A tryptophan lies in the site considered here, on a bacterial SRPBCC domain-containing protein, together with a tyrosine, a phenylalanine and an acidic helical stretch. The structures and the effects on binding that follow are computed from a model's judgment of each interface, and none is measured.

Target sequence: MAERADAPTKTDERELVIKRIFNAPRDLLWKAWTERDHVLKWLGPKQFTALDFELDPRPGGAWHSRMRGPDGAEYSNGGTVREVDEPERLVFTFAWDEEDGTPGREMEITITFDERDGKTEMTFSQGVFESAEDRDGHREGWSESFDKLAEYLASI

Starting design, a 64-residue minibinder: QNKKFDLKVTKIERSPGPNGRTVFDVTFSDGSVESVELPSEDVRKIPEPALFQLIMRELRRLAQ

Computed backbone of the complex, before any changes:
Amino acid sequence: MAERADAPTKTDERELVIKRIFNAPRDLLWKAWTERDHVLKWLGPKQFTALDFELDPRPGGAWHSRMRGPDGAEYSNGGTVREVDEPERLVFTFAWDEEDGTPGREMEITITFDERDGKTEMTFSQGVFESAEDRDGHREGWSESFDKLAEYLASI
Amino acid sequence: QNKKFDLKVTKIERSPGPNGRTVFDVTFSDGSVESVELPSEDVRKIPEPALFQLIMRELRRLAQ
């Protein structure tokens, strides 16, 4: 008779959570996210190439990245670091730059790393998205980027 | 499984479609072209990297 008591909330439809286990120590995952030379090797969806990355890894610090897509166009994003609890937790804001040079809608990303037996479980969350479609596109992009991260970590 | 989607995309062209939709023609490295339509309202609101992923997701779905 009754449908489920809980309807989807805006948060549930507009948040992204990805959990992944990487075969690497937590300290290496931390470096892979925070050091330019590492980030440039893996960041971005399949067929995107990371061109630039800068991060001031302290609360209030700025971060920026730039990438080239398969159509040859360049995209950039950036934000402000909120929390740095090395090597366990990183929180920062995220916005794509729009074509007119202004930042787009700001979101927040939280990343945590839990180490077990030389492997690391990473929990990535991002929100709040403007639509489920935007979230789903970002899920696909981050999933591909994390595949590249896994491949990168295996190569070193 | 359709292995075309492992090929490099070399060009994406968009054009207006009927009924408030936008058509995307995706050219792959072997010269082949695949097309998909998305609601124009969604296209307008989605940042380009997320839009690319949505385009490819729809192409993969249609190929099944």

The binder's second helix and the loop before it meet target F48, Y75 and W96 and the helix from E133 to E144. Another binder loop runs beside target K46 and Q47.

## Candidate 1: P49L

The swap P49L gives a predicted loss of affinity. Binder P49, near the start of helix 2, rests against target F48, Y75 and W96, whereas the leucine variant has no reliable placement. Proline's compact ring probably suits both the aromatic faces and the first turn of a helix.

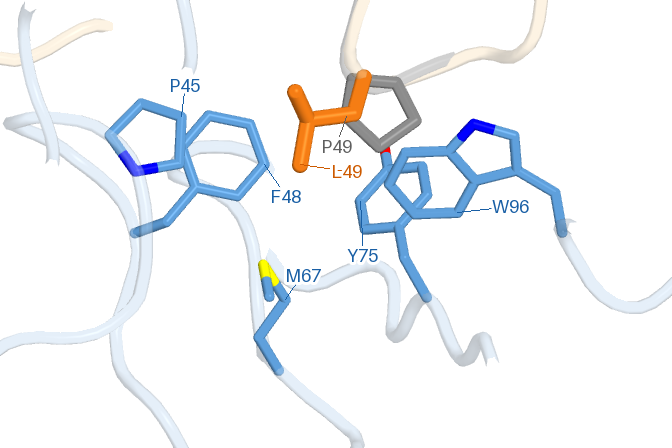
P49L, with the old side chain gray, the new one orange, and target P45, F48, M67, Y75 and W96 blue. Here and below, any dashes link polar atoms that lie close in one sampled model; the discussion ignores those that don't recur across predictions.

## Candidate 2: P49A

Following P49A, the complex is predicted to be less stable, and its arrangement becomes uncertain. Since both a larger and a smaller side chain fall short, the target's aromatic cluster seems to favor proline's shape or rigidity.

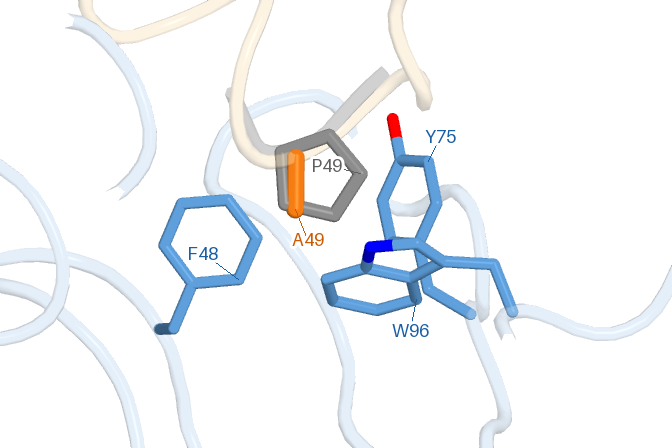
P49A beside target F48, Y75 and W96.

## Candidate 3: V9M and I46L

Together, V9M and I46L are predicted to make the design bind far worse. Binder loop residue V9 touches target Q47 and forms a backbone hydrogen bond to it, while I46 lies against target E133. Both swaps preserve hydrophobicity, so shape may matter, but no dependable pose remains to show how.

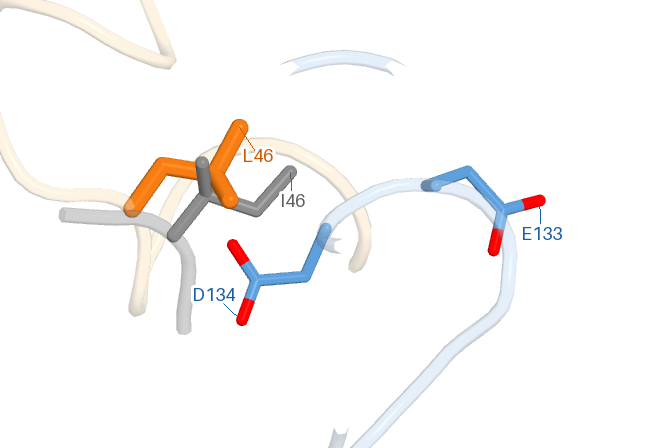
I46L laid onto the earlier design's pose, near target E133 and D134.

## Candidate 4: V9T and P49Y

Binding after V9T and P49Y is expected to deteriorate. Threonine adds a hydroxyl where valine meets target Q47, and tyrosine may crowd the aromatic cluster that holds proline. The modelled placement is doubtful, and neither swap can be blamed alone.

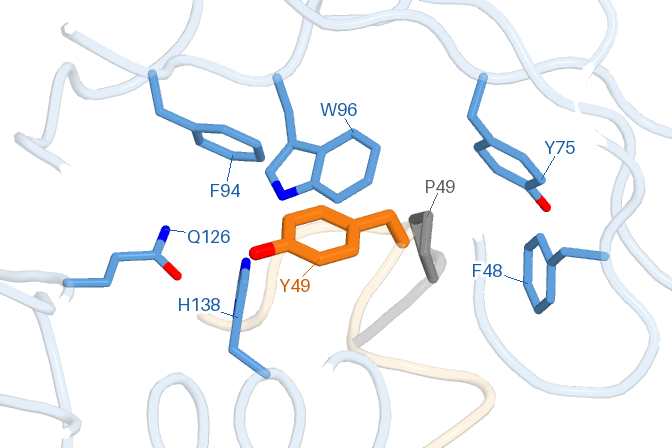
P49Y overlaid on the earlier pose, among target F48, Y75, F94, W96, Q126 and H138.

## Candidate 5: D6E and P47L

The pair D6E and P47L brings a large predicted loss of affinity. In the binder's loops, D6 forms a salt bridge with target K46, and P47 sits against target W96 and H138. Glutamate retains the charge, which casts suspicion on the lost proline, although the candidate cannot be positioned reliably.

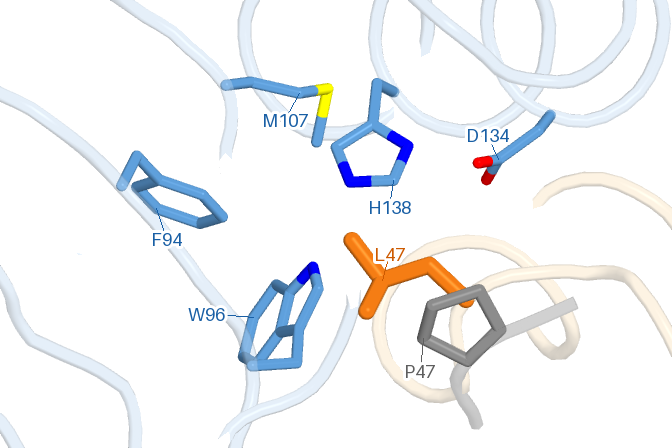
P47L superimposed on the earlier pose, near target F94, W96, M107, D134 and H138.

## Candidate 6: F52Y

Following F52Y, the computed complex is less stable. Binder F52, in helix 2, nestles against target F48 and P70. An added hydroxyl may be costly in such nonpolar surroundings, though the tyrosine's own position is uncertain.

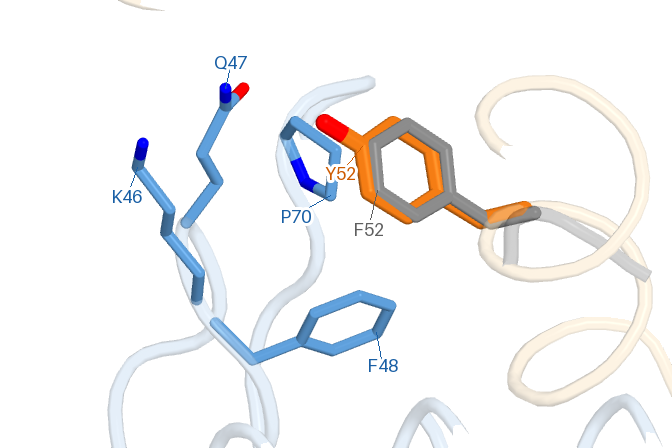
F52Y laid onto the earlier pose, beside target K46, Q47, F48 and P70.

## Candidate 7: I46G and A50R

With I46G and A50R, the design is predicted to bind worse, and no convincing pose emerges. Glycine removes the side chain that meets target E133. Binder A50, in helix 2, lies against target G137 and H138, where arginine probably lacks room. The starting design is still the current lead.

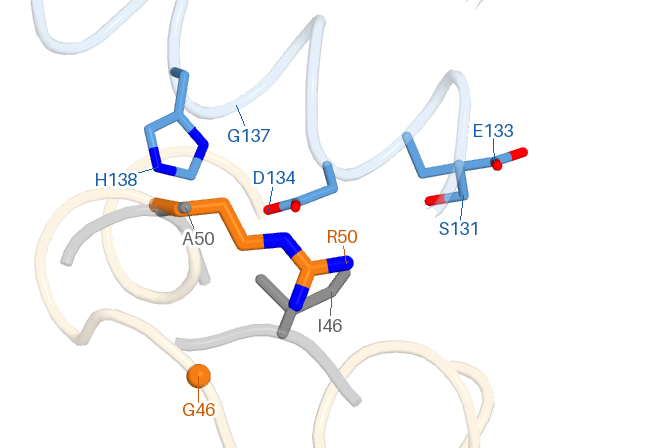
A50R and I46G with target S131, E133, D134, G137 and H138.

## Candidate 8: K8L and E48M

Predicted binding after K8L and E48M improves greatly. Binder loop residue K8 only grazes target Q47, whereas leucine settles against it. In helix 2, M48 keeps the contact that glutamate makes with target Y75, plausibly covering the ring without the cost of partly burying a charge.

Elsewhere, binder V9 gains target P70 and binder P49 gains target M67, while binder R57 loses its packing against target D136 and E140. The swaps share the credit, and both enter the current lead.

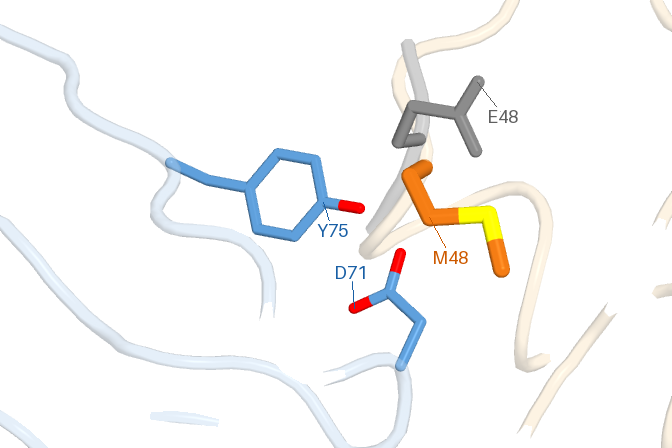
E48M beside target D71 and Y75.

## Candidate 9: L7Q and Q53M

Combining L7Q and Q53M gives a predicted gain in affinity. Binder L7 scarcely reaches target Q47 in the current lead, while Q7 makes a backbone hydrogen bond to it. In helix 2, M53 gives up glutamine's hydrogen bond to target E144 but lies along target P45, E140, G141 and E144, whose carbon atoms may suit a flexible nonpolar chain. Binder R57 also gains a salt bridge with target E140. Both swaps are kept.

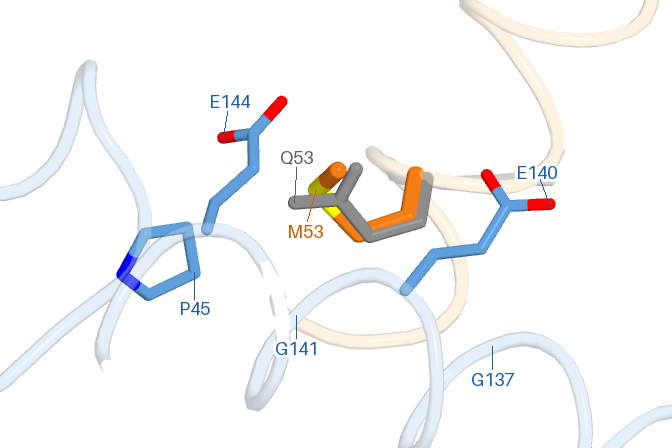
Q53M among target P45, G137, E140, G141 and E144.

## Candidate 10: I46R

Following I46R, the complex is predicted to be far less stable. Binder I46 now leans on target E133 and D134, so a positive charge might seem appropriate, yet the arginine variant finds no trustworthy placement. Compact packing apparently matters more here than opposite charge.

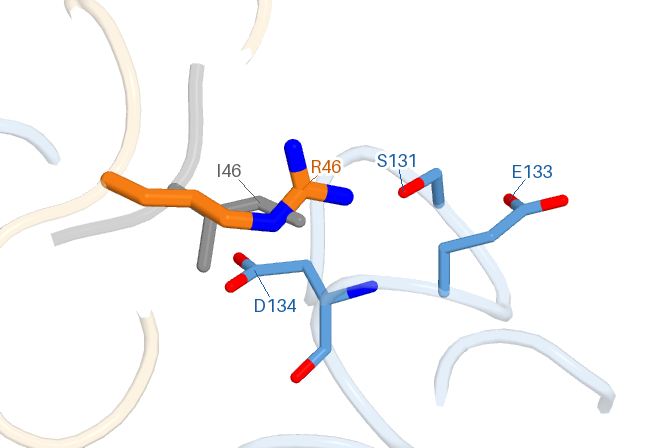
I46R near target S131, E133 and D134.

## Candidate 11: V36A

V36A is predicted to make the design bind better. Neither valine nor alanine at this position in binder strand 3 touches the target steadily, so contacts do not explain the gain. The swap joins the current lead.

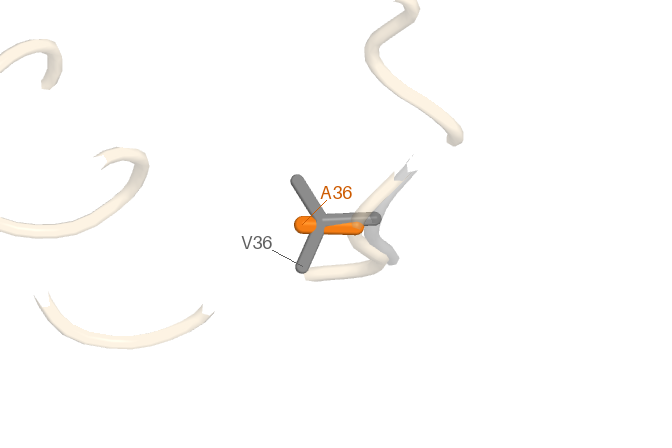
V36A, with no target residue close enough to draw.

## Candidate 12: D6Y and I46V

Binding after D6Y and I46V is computed to weaken. Binder D6 by now only brushes target K46, and tyrosine finds no lasting partner. The shorter V46 retains target D134 but loses E133. Binder L8 gains packing on target Q47, but binder Q7 loses its hydrogen bond there and binder I12 leaves target D71, so the cost may be spread out.

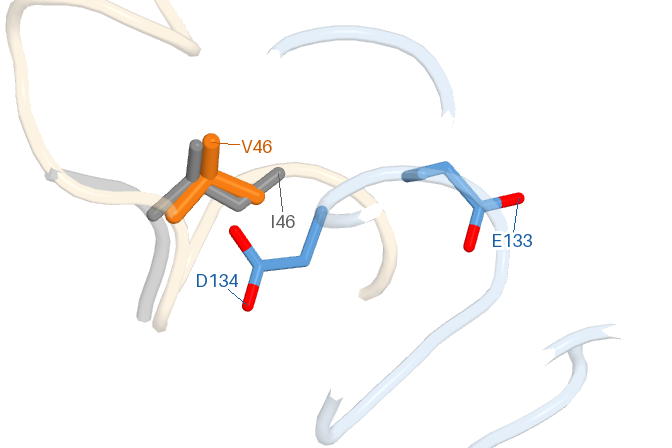
I46V beside target E133 and D134.

## Candidate 13: V9H and F52I

The candidate carrying V9H and F52I shows a predicted loss of affinity. Binder H9 keeps target P70, and binder I52 keeps target F48 and P70, but both positions lose target Q47, including valine's backbone hydrogen bond. New contacts from binder L8 to target Q47 and binder K45 to target E130 apparently do not compensate.

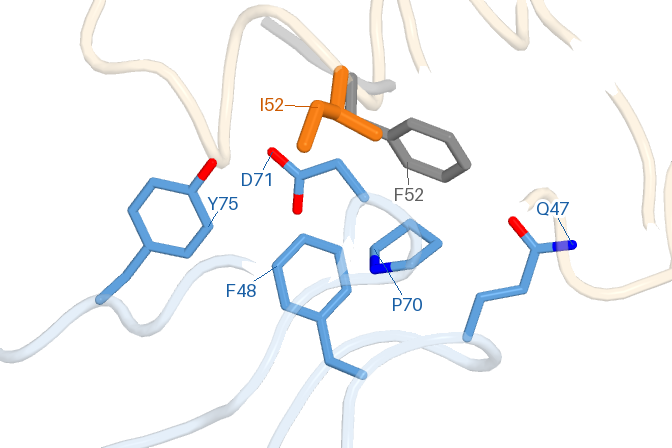
F52I with target Q47, F48, P70, D71 and Y75.

## Candidate 14: I46Y

Following I46Y, the modelled complex is much less stable. Tyrosine retains target E133 and D134 and adds a hydrogen bond to target S131. However, binder M53 loses target P45, and binder D42 parts from the like-charged target E133. The bulky ring may shift the binder at a cost greater than the new bond repays.

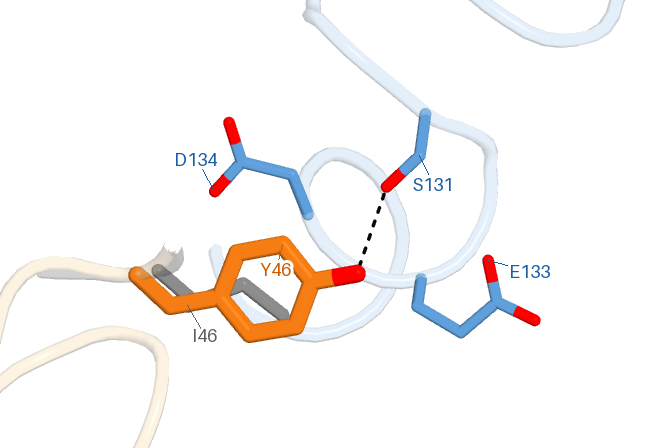
I46Y beside target S131, E133 and D134.

## Candidate 15: V9Q and R57H

V9Q with R57H is expected to make binding far worse. Binder Q9 still touches target Q47, but loses the backbone hydrogen bond and the contact with target P70. In helix 2, R57 forms salt bridges with target D136 and E140, whereas the shorter, mostly neutral histidine offers only packing and a hydrogen bond to E140. Either loss could matter.

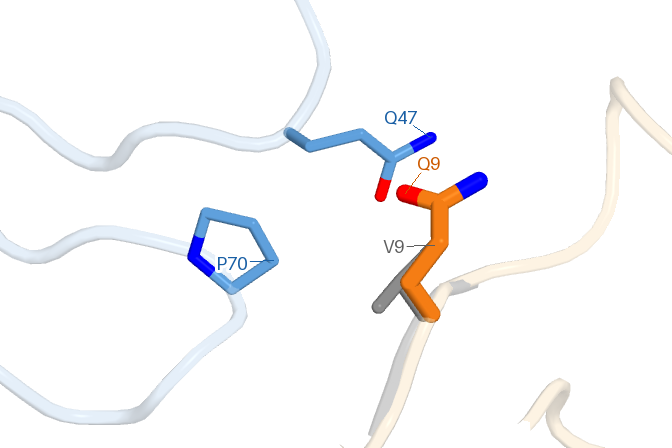
V9Q near target Q47 and P70.

## Candidate 16: Q7S and L54A

Predicted binding after Q7S and L54A deteriorates sharply. Serine preserves the backbone hydrogen bond to target Q47. Binder L54, in helix 2, covers target E133, D136 and G137, while alanine makes no steady contact. That lost packing is the likelier cause, though it is not tested alone.

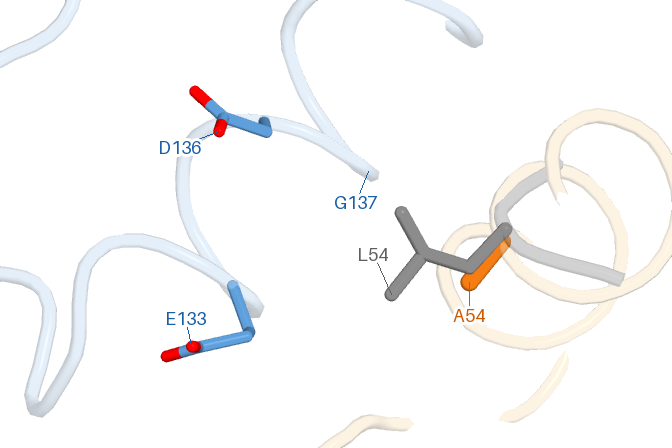
L54A with target E133, D136 and G137.

## Candidate 17: K11E

K11E leaves predicted affinity about the same. Binder K11, in strand 1, has only a glancing contact with target P70, and glutamate has no steady one. Binder I12 also loses target D71, suggesting that this edge contributes little. The swap is not kept.

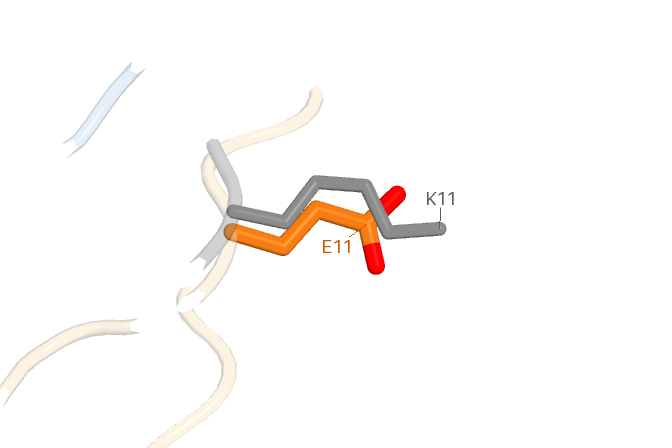
K11E, with no target residue near enough to show.

## What the target favors

The best design is candidate 11, which carries L7Q, K8L, V36A, E48M and Q53M. Its interface is confidently modelled, and it is predicted to bind far better than the start.

Final sequence: QNKKFDQLVTKIERSPGPNGRTVFDVTFSDGSVESAELPSEDVRKIPMPALFMLIMRELRRLAQ

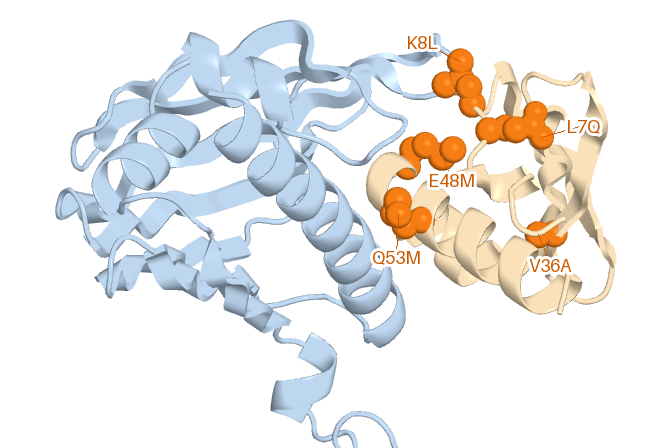
The final complex, with the target pale blue, the binder pale orange and side chains that differ from the start as orange spheres.

The predictions favor a closely fitted nonpolar center: binder P47 against target W96 and H138, binder P49 among target F48, M67, Y75 and W96, and binder F52 on target F48 and P70. Methionines at binder positions 48 and 53 extend this surface, although each arrives with a second swap. Beside target Q47, the favored binder loop has Q7 and V9 making backbone hydrogen bonds, with L8 between them.

Along the target's acidic helix, the preferred binder has isoleucine at 46, a small residue at 50, leucine at 54, and arginines at 57 and 60 for salt bridges. Of these, only position 46 is tested alone, and R60 is never varied. The predictions argue against replacing the interface prolines or V9, adding a hydroxyl to F52, shortening L54 or R57, and putting a bulky or positive side chain at 46, however inviting the nearby acids look.